How does a binder cover a greasy patch with charges scattered around it? That is the problem posed by a site on a DUF2147 domain-containing protein from Planktotalea arctica, where leucines, valines and a phenylalanine lie close to several lysines and an aspartate. Burying hydrocarbon pays, while burying a charge without a partner costs.

Here is the target: MDFFEMQWSGFITALFLSLAPLVAQAENPIGTWHTEPDAKKQTAHVLVTKCGTGFCGKMVRAFDQSGKQIAHKNVGKRLFWDAKPIGKGDFAGRAYVPLLGKDFPATMTVTNSRMIVKGCGGPVCKSQRWTRVN

And here is the nanobody we start from: DVQLVESGGGLVQPGGSLRLSCAASESTISGYWMAWYRQGPGEQRELVAVIISERYTIYADSVKGRFTISRDNAKNMVYLLMSNLRPEDTAVYYCNRFDDGPWGQGTQVTVSS

Predicted complex (target, then binder):
């Protein structure tokens, strides 16, 4: 007497459902992003929201090298603005570089989990990789 | 991983000049924003100058008109020409990619009579 004749009834749907394809998501810059460490090993959370006809990023928290939240003069400041889609998950706007007290033409390349923020002085660019918090 | 060695510091009288050099190895400086920083006694490290491209430079207000940053991408070198030096310019000077670490040992500049 084999119990295995009953096992056929339970297997088909579970296997196929576990292999469902990942649904492609639209690239969405909205949310909270964690920055790369700067030269002082400090990081930040940047909150990205809709503003005007595009998106803005504002520093909402700063952290020291150990990950402890710290007071920072740039908390509350916009780090980028006027970020508008230019196709394929890319956005163009302006980014503020606090250490220079200047803003630059910038692009943002957004996936679900990462943002590449690139500011350019003519043909020479500096970029950072940010990771999504939520 | 870029390695940066600063040199050319020394003791100089007020009003004098020095040229600092930054030699890069292990990686090219070409295509990067490069910078000089300084740290005076008991002070935090501060930005002195940035060179984004050969013709795109930005200076701290305290050094505008006195200091000149330049680069030689072929030699993998960054320079800081310091003129009309003041006692307040006394510091250890560091070179790096803009807003990056880690830091080298730097080169000491002392402006004293």
């Amino acid at each position: 007497m084999d119990f295995f004749e009953m096992q056929w009834s339970g297997f088909i749907t579970a296997l196929f459902l576990s292999l469902a394809p990942l649904v492609a998501q639209a690239e969405n810059p909205i949310g909270t992003w964690h920055t790369e460490p700067d030269a002082k090993k400090q990081t930040a959370h940047v909150l990205v929201t809709k503003c005007g006809t595009g998106f803005c990023g504002k520093m909402v928290r700063a952290f020291d090298q150990s990950g402890k939240q710290i007071a920072h003069k740039n908390v509350g400041k916009r780090l980028f603005w006027d970020a508008k889609p230019i196709g394929k998950g890319d956005f163009a706007g302006r980014a503020y570089v606090p250490l220079l007290g200047k803003d630059f033409p910038a692009t943002m390349t957004v996936t679900n989990s990462r943002m590449i923020v690139k500011g350019c002085g003519g043909p020479v660019c500096k970029s950072q990789r940010w990771t999504r918090v939520n | 991983d870029v390695q940066l060695v600063e040199s050319g510091g020394g003791l100089v009288q007020p009003g004098g000049s020095l040229r600092l050099s930054c030699a890069a190895s292990e990686s090219t400086i070409s295509g990067y924003w490069m910078a000089w920083y300084r740290q005076g006694p008991g002070e935090q490290r501060e930005l002195v100058a940035v060179i984004i491209s050969e013709r795109y430079t930005i200076y701290a207000d305290s050094v505008k008109g006195r200091f000149t940053i330049s680069r030689d991408n072929a030699k993998n070198m960054v320079y800081l020409l310091m003129s009309n030096l003041r006692p307040e310019d006394t510091a250890v000077y560091y070179c790096n990619r803009f807003d990056d670490g880690p830091w080298g040992q730097g080169t000491q500049v002392t402006v004293s009579s």

We number residues sequentially along each chain, with no antibody scheme. Every structure and outcome you will meet is a computer prediction rather than a measurement. Each design is compared with the best so far, which I call the reference.

We begin in the binder's CDR3 with G101F, replacing a glycine that has no steady contact with the target. The prediction is that this makes the binder more potent. The new ring lies against target P37, D38 and K41. Binder D99 gains a backbone hydrogen bond with target A39, while binder F98 loses one to target K126. Covering this loop plausibly outweighs the loss, and G101F joins the reference.

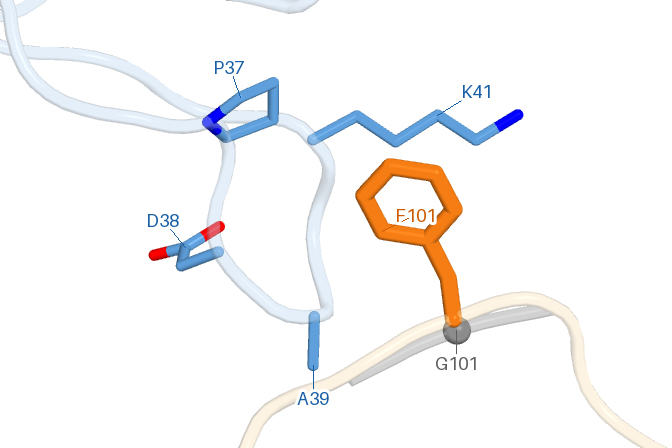
G101F beside target P37, D38, A39 and K41, with the old side chain gray, the new one orange and target residues blue. Throughout, dashed lines are the polar contacts of just the one model drawn; only those that persist from model to model count as bonds in the text.

In CDR2, V50W replaces a valine that rests on L100, a helical residue of the target. With this change, the modelled interaction is severely undermined. No reliable pose emerges, so we can only infer that the indole is too bulky for the space. We keep valine.

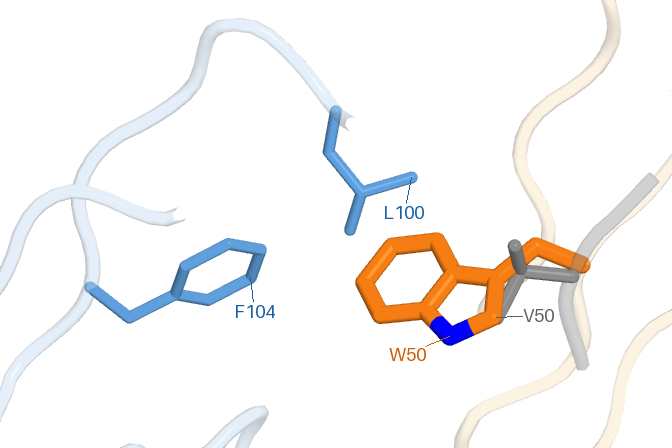
V50W laid onto the earlier pose, near target L100 and F104.

F98D changes a CDR3 residue nestled among target V97, L99, L100 and K126. In terms of predicted binding, it is a long step backward. The complex cannot be placed with confidence. A carboxylate would presumably pay to shed water beside those leucines, and it would leave much of the ring's space empty.

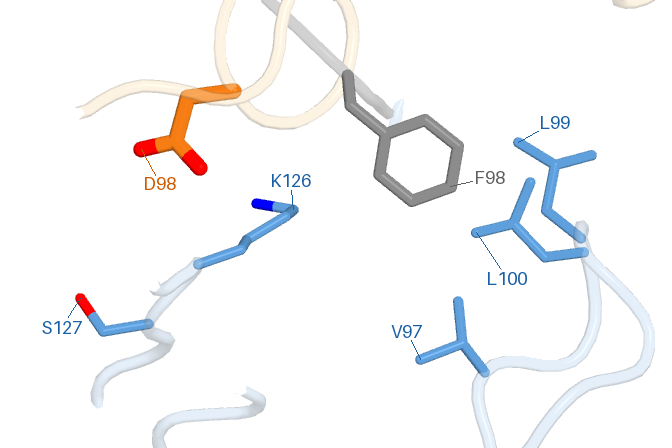
F98D on the earlier pose, with target V97, L99, L100, K126 and S127.

Now take I52K, in CDR2, where the isoleucine lies against target F104 and G121. This is expected to impair binding badly. There is no trustworthy structure to inspect, but a phenyl ring and a glycine likely offer too little compensation for burying lysine's charge.

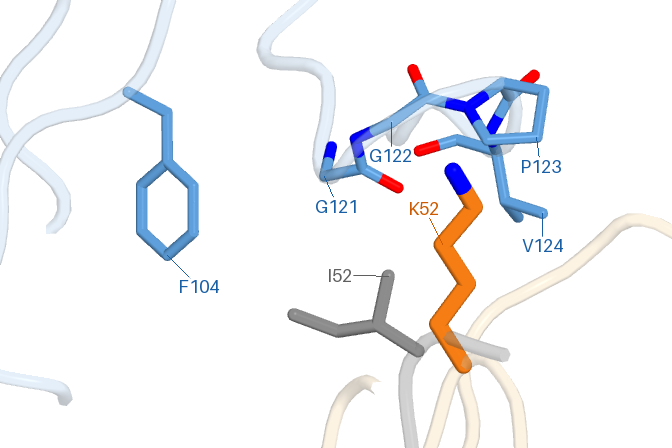
I52K on the earlier pose, with target F104 and G121 through V124.

Y56N alters a CDR2 tyrosine that leans on the same target pair, F104 and G121. Upon this change, the complex is predicted to form far less readily. Its geometry becomes uncertain, perhaps because asparagine is too short and polar to cover the surface as the ring does.

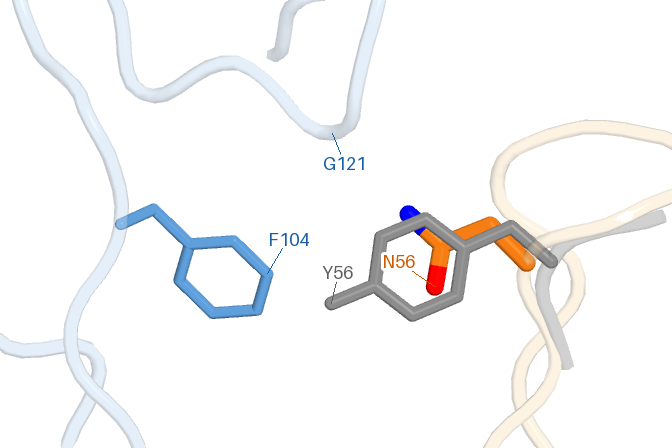
Y56N on the earlier pose, facing target F104 and G121.

With F101E we revisit the ring lying on target P37, D38 and K41. Set against the reference, the computed advantage goes heavily to the reference. Glutamate only grazes target A39 and K41, and binder D99 loses both its backbone-to-backbone bond with target A39 and its packing on target L99. A nearby lysine apparently cannot make up for the missing ring.

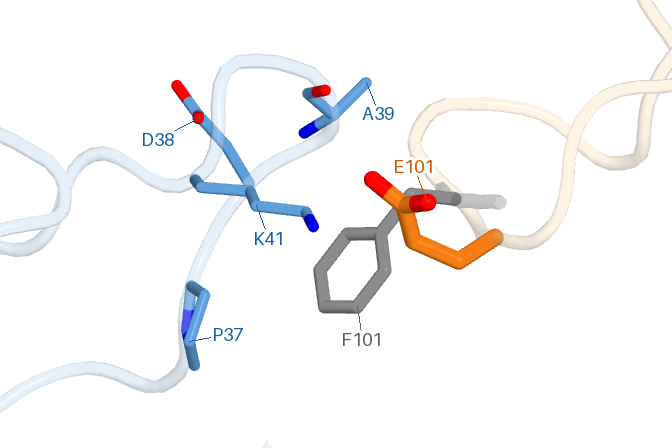
F101E beside target P37, D38, A39 and K41.

I58F swaps a CDR2 isoleucine that contacts target L100 and K102. By the prediction, it leaves the binder less potent. Yet the phenylalanine keeps both contacts and reaches target F104, while binder L47 and I52 pick up target L99 and V124, respectively. These contacts do not explain the decline, and isoleucine stays.

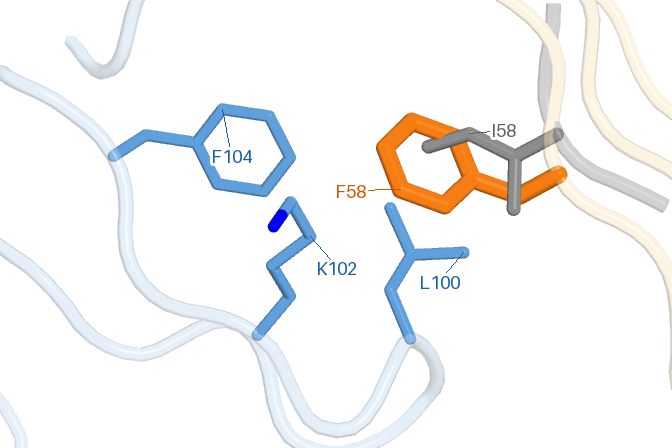
I58F with target L100, K102 and F104.

V50L adds a single carbon to the binder valine that meets target L100. Because of it, the predicted interaction is greatly weakened. As with tryptophan, no dependable pose results. Since leucine is also hydrophobic, this suggests a tight limit on size or shape.

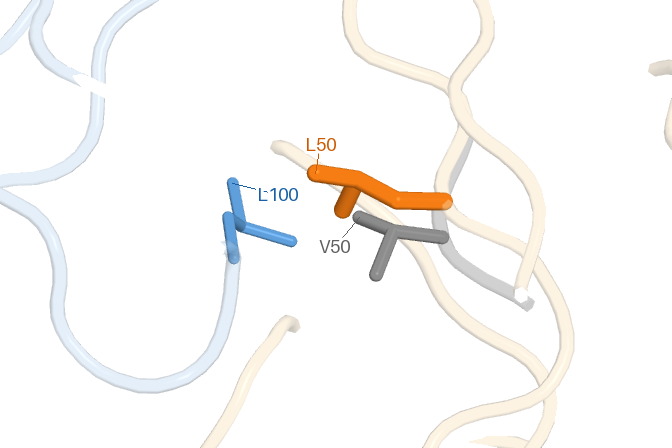
V50L next to target L100.

Y56F removes the hydroxyl from the binder tyrosine resting on target F104 and G121. For modelled binding, this is a major setback. We get no secure pose. The hydroxyl seems to matter, although the reference shows no hydrogen bond from it to the target that would tell us why.

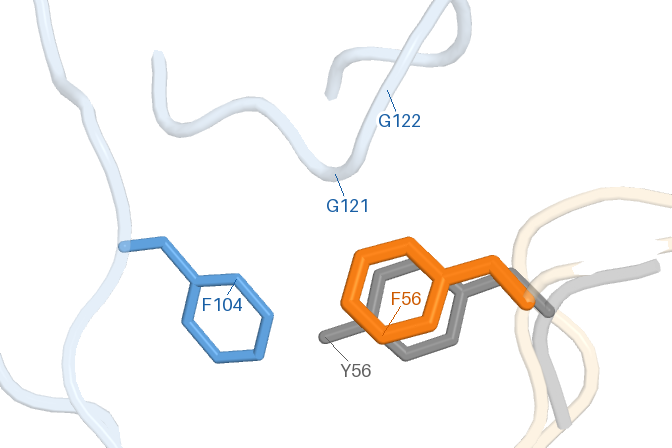
Y56F with target F104, G121 and G122.

F98L puts an aliphatic side chain where the binder's ring meets target V97, L99, L100 and K126. The calculation says this sharply impairs binding. The binder's placement is unresolved. Taken with the aspartate result, this suggests that the site needs phenylalanine's size or flat shape as well as its hydrophobicity.

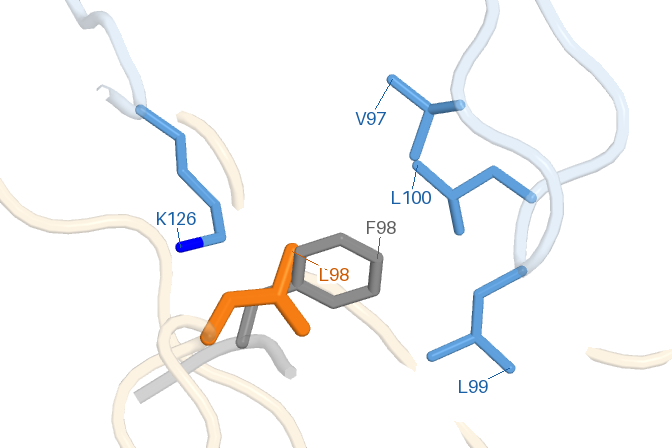
F98L on the earlier pose, among target V97, L99, L100 and K126.

S53Y enlarges a CDR2 serine that just brushes target V124. After this change, the complex is expected to form much less readily. No convincing arrangement appears, possibly because tyrosine crowds the target's turn just before V124.

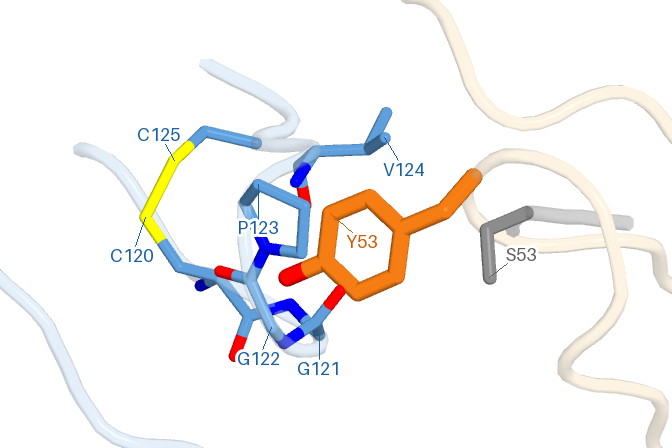
S53Y on the earlier pose, alongside target C120 through C125.

In CDR1, Y32I replaces a tyrosine that also skims target V124. Variant versus reference, predicted binding is roughly a tie. Isoleucine touches V124 just as lightly, so this position looks peripheral. Binder I52 gains contact with V124 and binder F98 recovers its backbone bond to target K126, without clear benefit. The reference keeps its tyrosine.

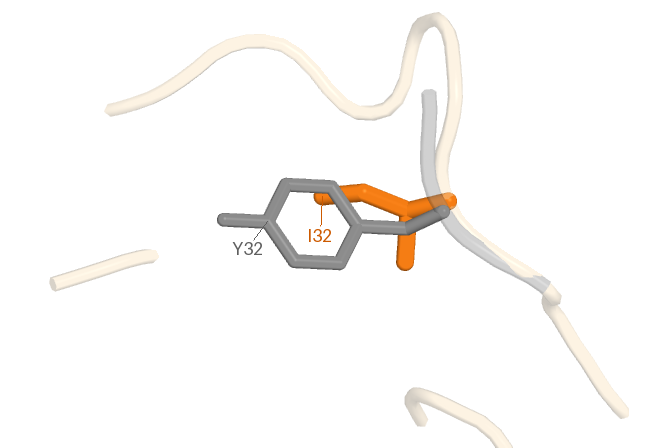
Y32I, with no target residue close enough to be drawn.

Y56R sets a guanidinium group where the binder's tyrosine covers target F104 and G121. This is predicted to make the binder far less potent. The docking is left in doubt. Arginine can stack on aromatic rings, but its charge and flexibility may suit this surface poorly.

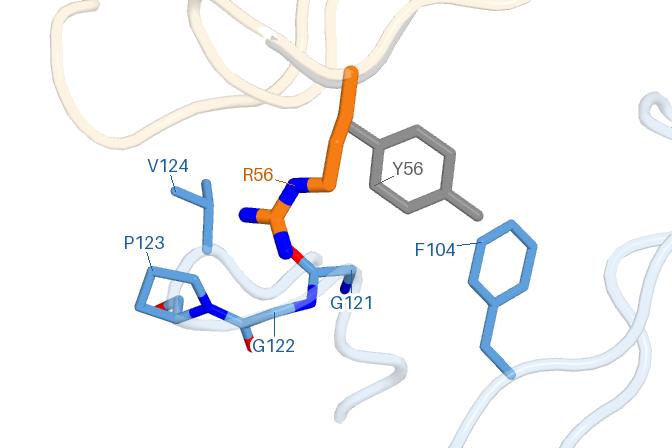
Y56R on the earlier pose, with target F104 and G121 through V124.

Y56K exchanges that same tyrosine, on target F104 and G121, for lysine. As a result, the computed interaction is deeply undermined, again without a credible pose. Small polar, plain aromatic and positive replacements have all fared badly, which suggests that ring and hydroxyl are needed together.

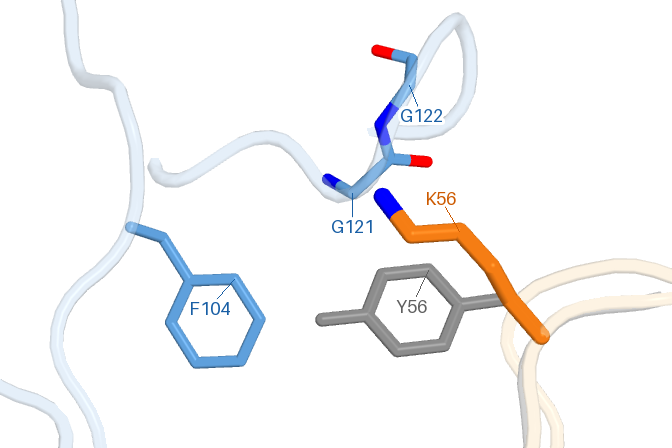
Y56K on the earlier pose, near target F104, G121 and G122.

Next door, R55S shortens a binder arginine that makes no lasting contact with the target. In terms of predicted binding, it is an improvement. Serine makes no lasting contact either, so the interface offers no explanation. An effect on CDR2's shape, or less positive charge near a lysine-rich site, is conceivable. We carry R55S forward with G101F.

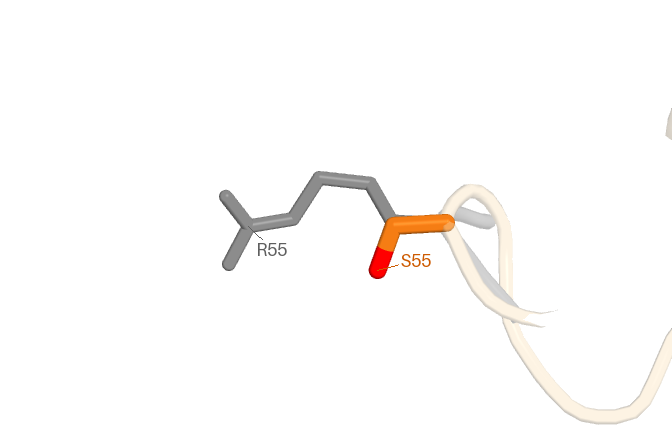
R55S, with no target residue near enough to be shown.

D100E lengthens a CDR3 aspartate that only glances off target A39. This is expected to improve binding. Glutamate forms a salt bridge with target K126, and binder framework residue W103 settles against target A39. The extra methylene probably brings the same charge within reach of a partner. D100E enters the reference.

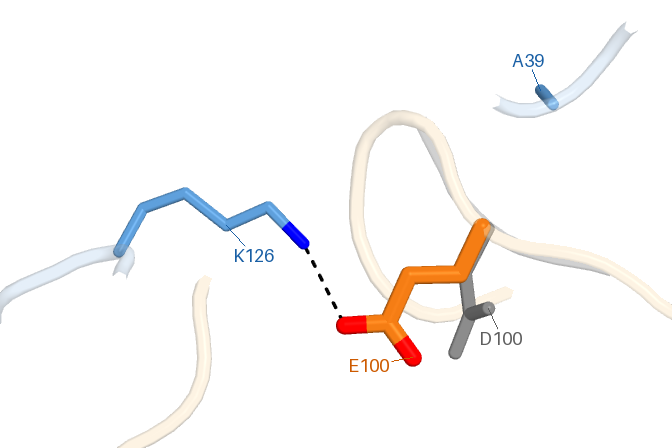
D100E with target A39 and K126.

F101K replaces the binder ring that, in this reference, lies on target P37 and K41. Upon this change, the modelled complex forms far less readily. Lysine makes only faint contact with target A39, which loses its backbone-to-backbone bond with binder D99 and its contact with binder W103. D99 no longer sits near the like charge of target D38, but that relief is evidently too small. With either charge at position 101 faring badly, the ring's packing is the likely source of its value.

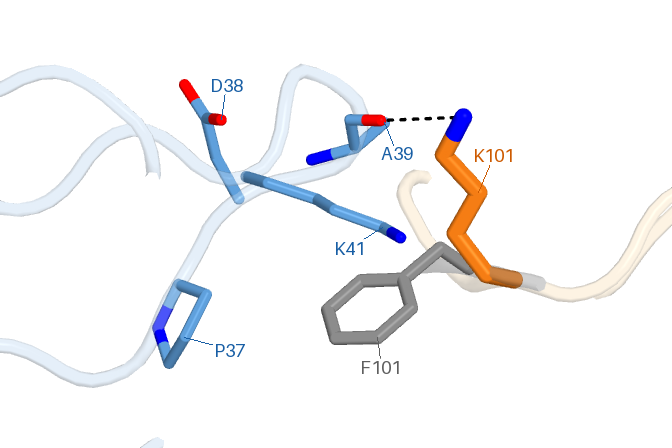
F101K beside target P37, D38, A39 and K41.

The best design therefore combines R55S, D100E and G101F. It has a confidently modelled interface and is predicted to bind far better than our starting nanobody.

Here is its sequence: DVQLVESGGGLVQPGGSLRLSCAASESTISGYWMAWYRQGPGEQRELVAVIISESYTIYADSVKGRFTISRDNAKNMVYLLMSNLRPEDTAVYYCNRFDEFPWGQGTQVTVSS

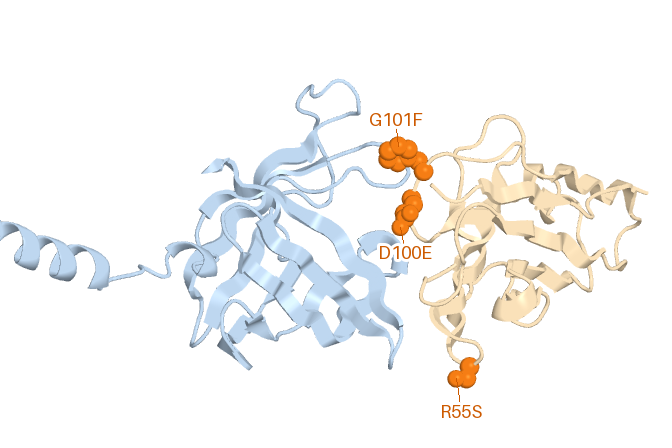
The whole final complex, with the target pale blue, the binder pale orange and the side chains changed from the start as orange spheres.

So what does this target want? The predictions favor a closely fitted hydrophobic core. Binder F98 covers target V97, L99 and L100, a small valine at binder position 50 meets L100, and binder I58 spans target L100 and K102. Binder I52 and Y56, hydroxyl included, cover target F104 and G121. Binder W33, never varied here, reaches from target L100 and F104 across to C125 and K126, and hydrogen-bonds to the backbone of V124.

Around that core, the predictions favor a phenyl ring at binder position 101 against target P37 and K41, an acid at position 100 long enough to reach target K126, and serine over arginine at position 55. They argue against putting charge in place of the packing residues, adding bulk at binder positions 50, 53 or 58, and trusting that a conservative swap at 56 or 98 will be harmless.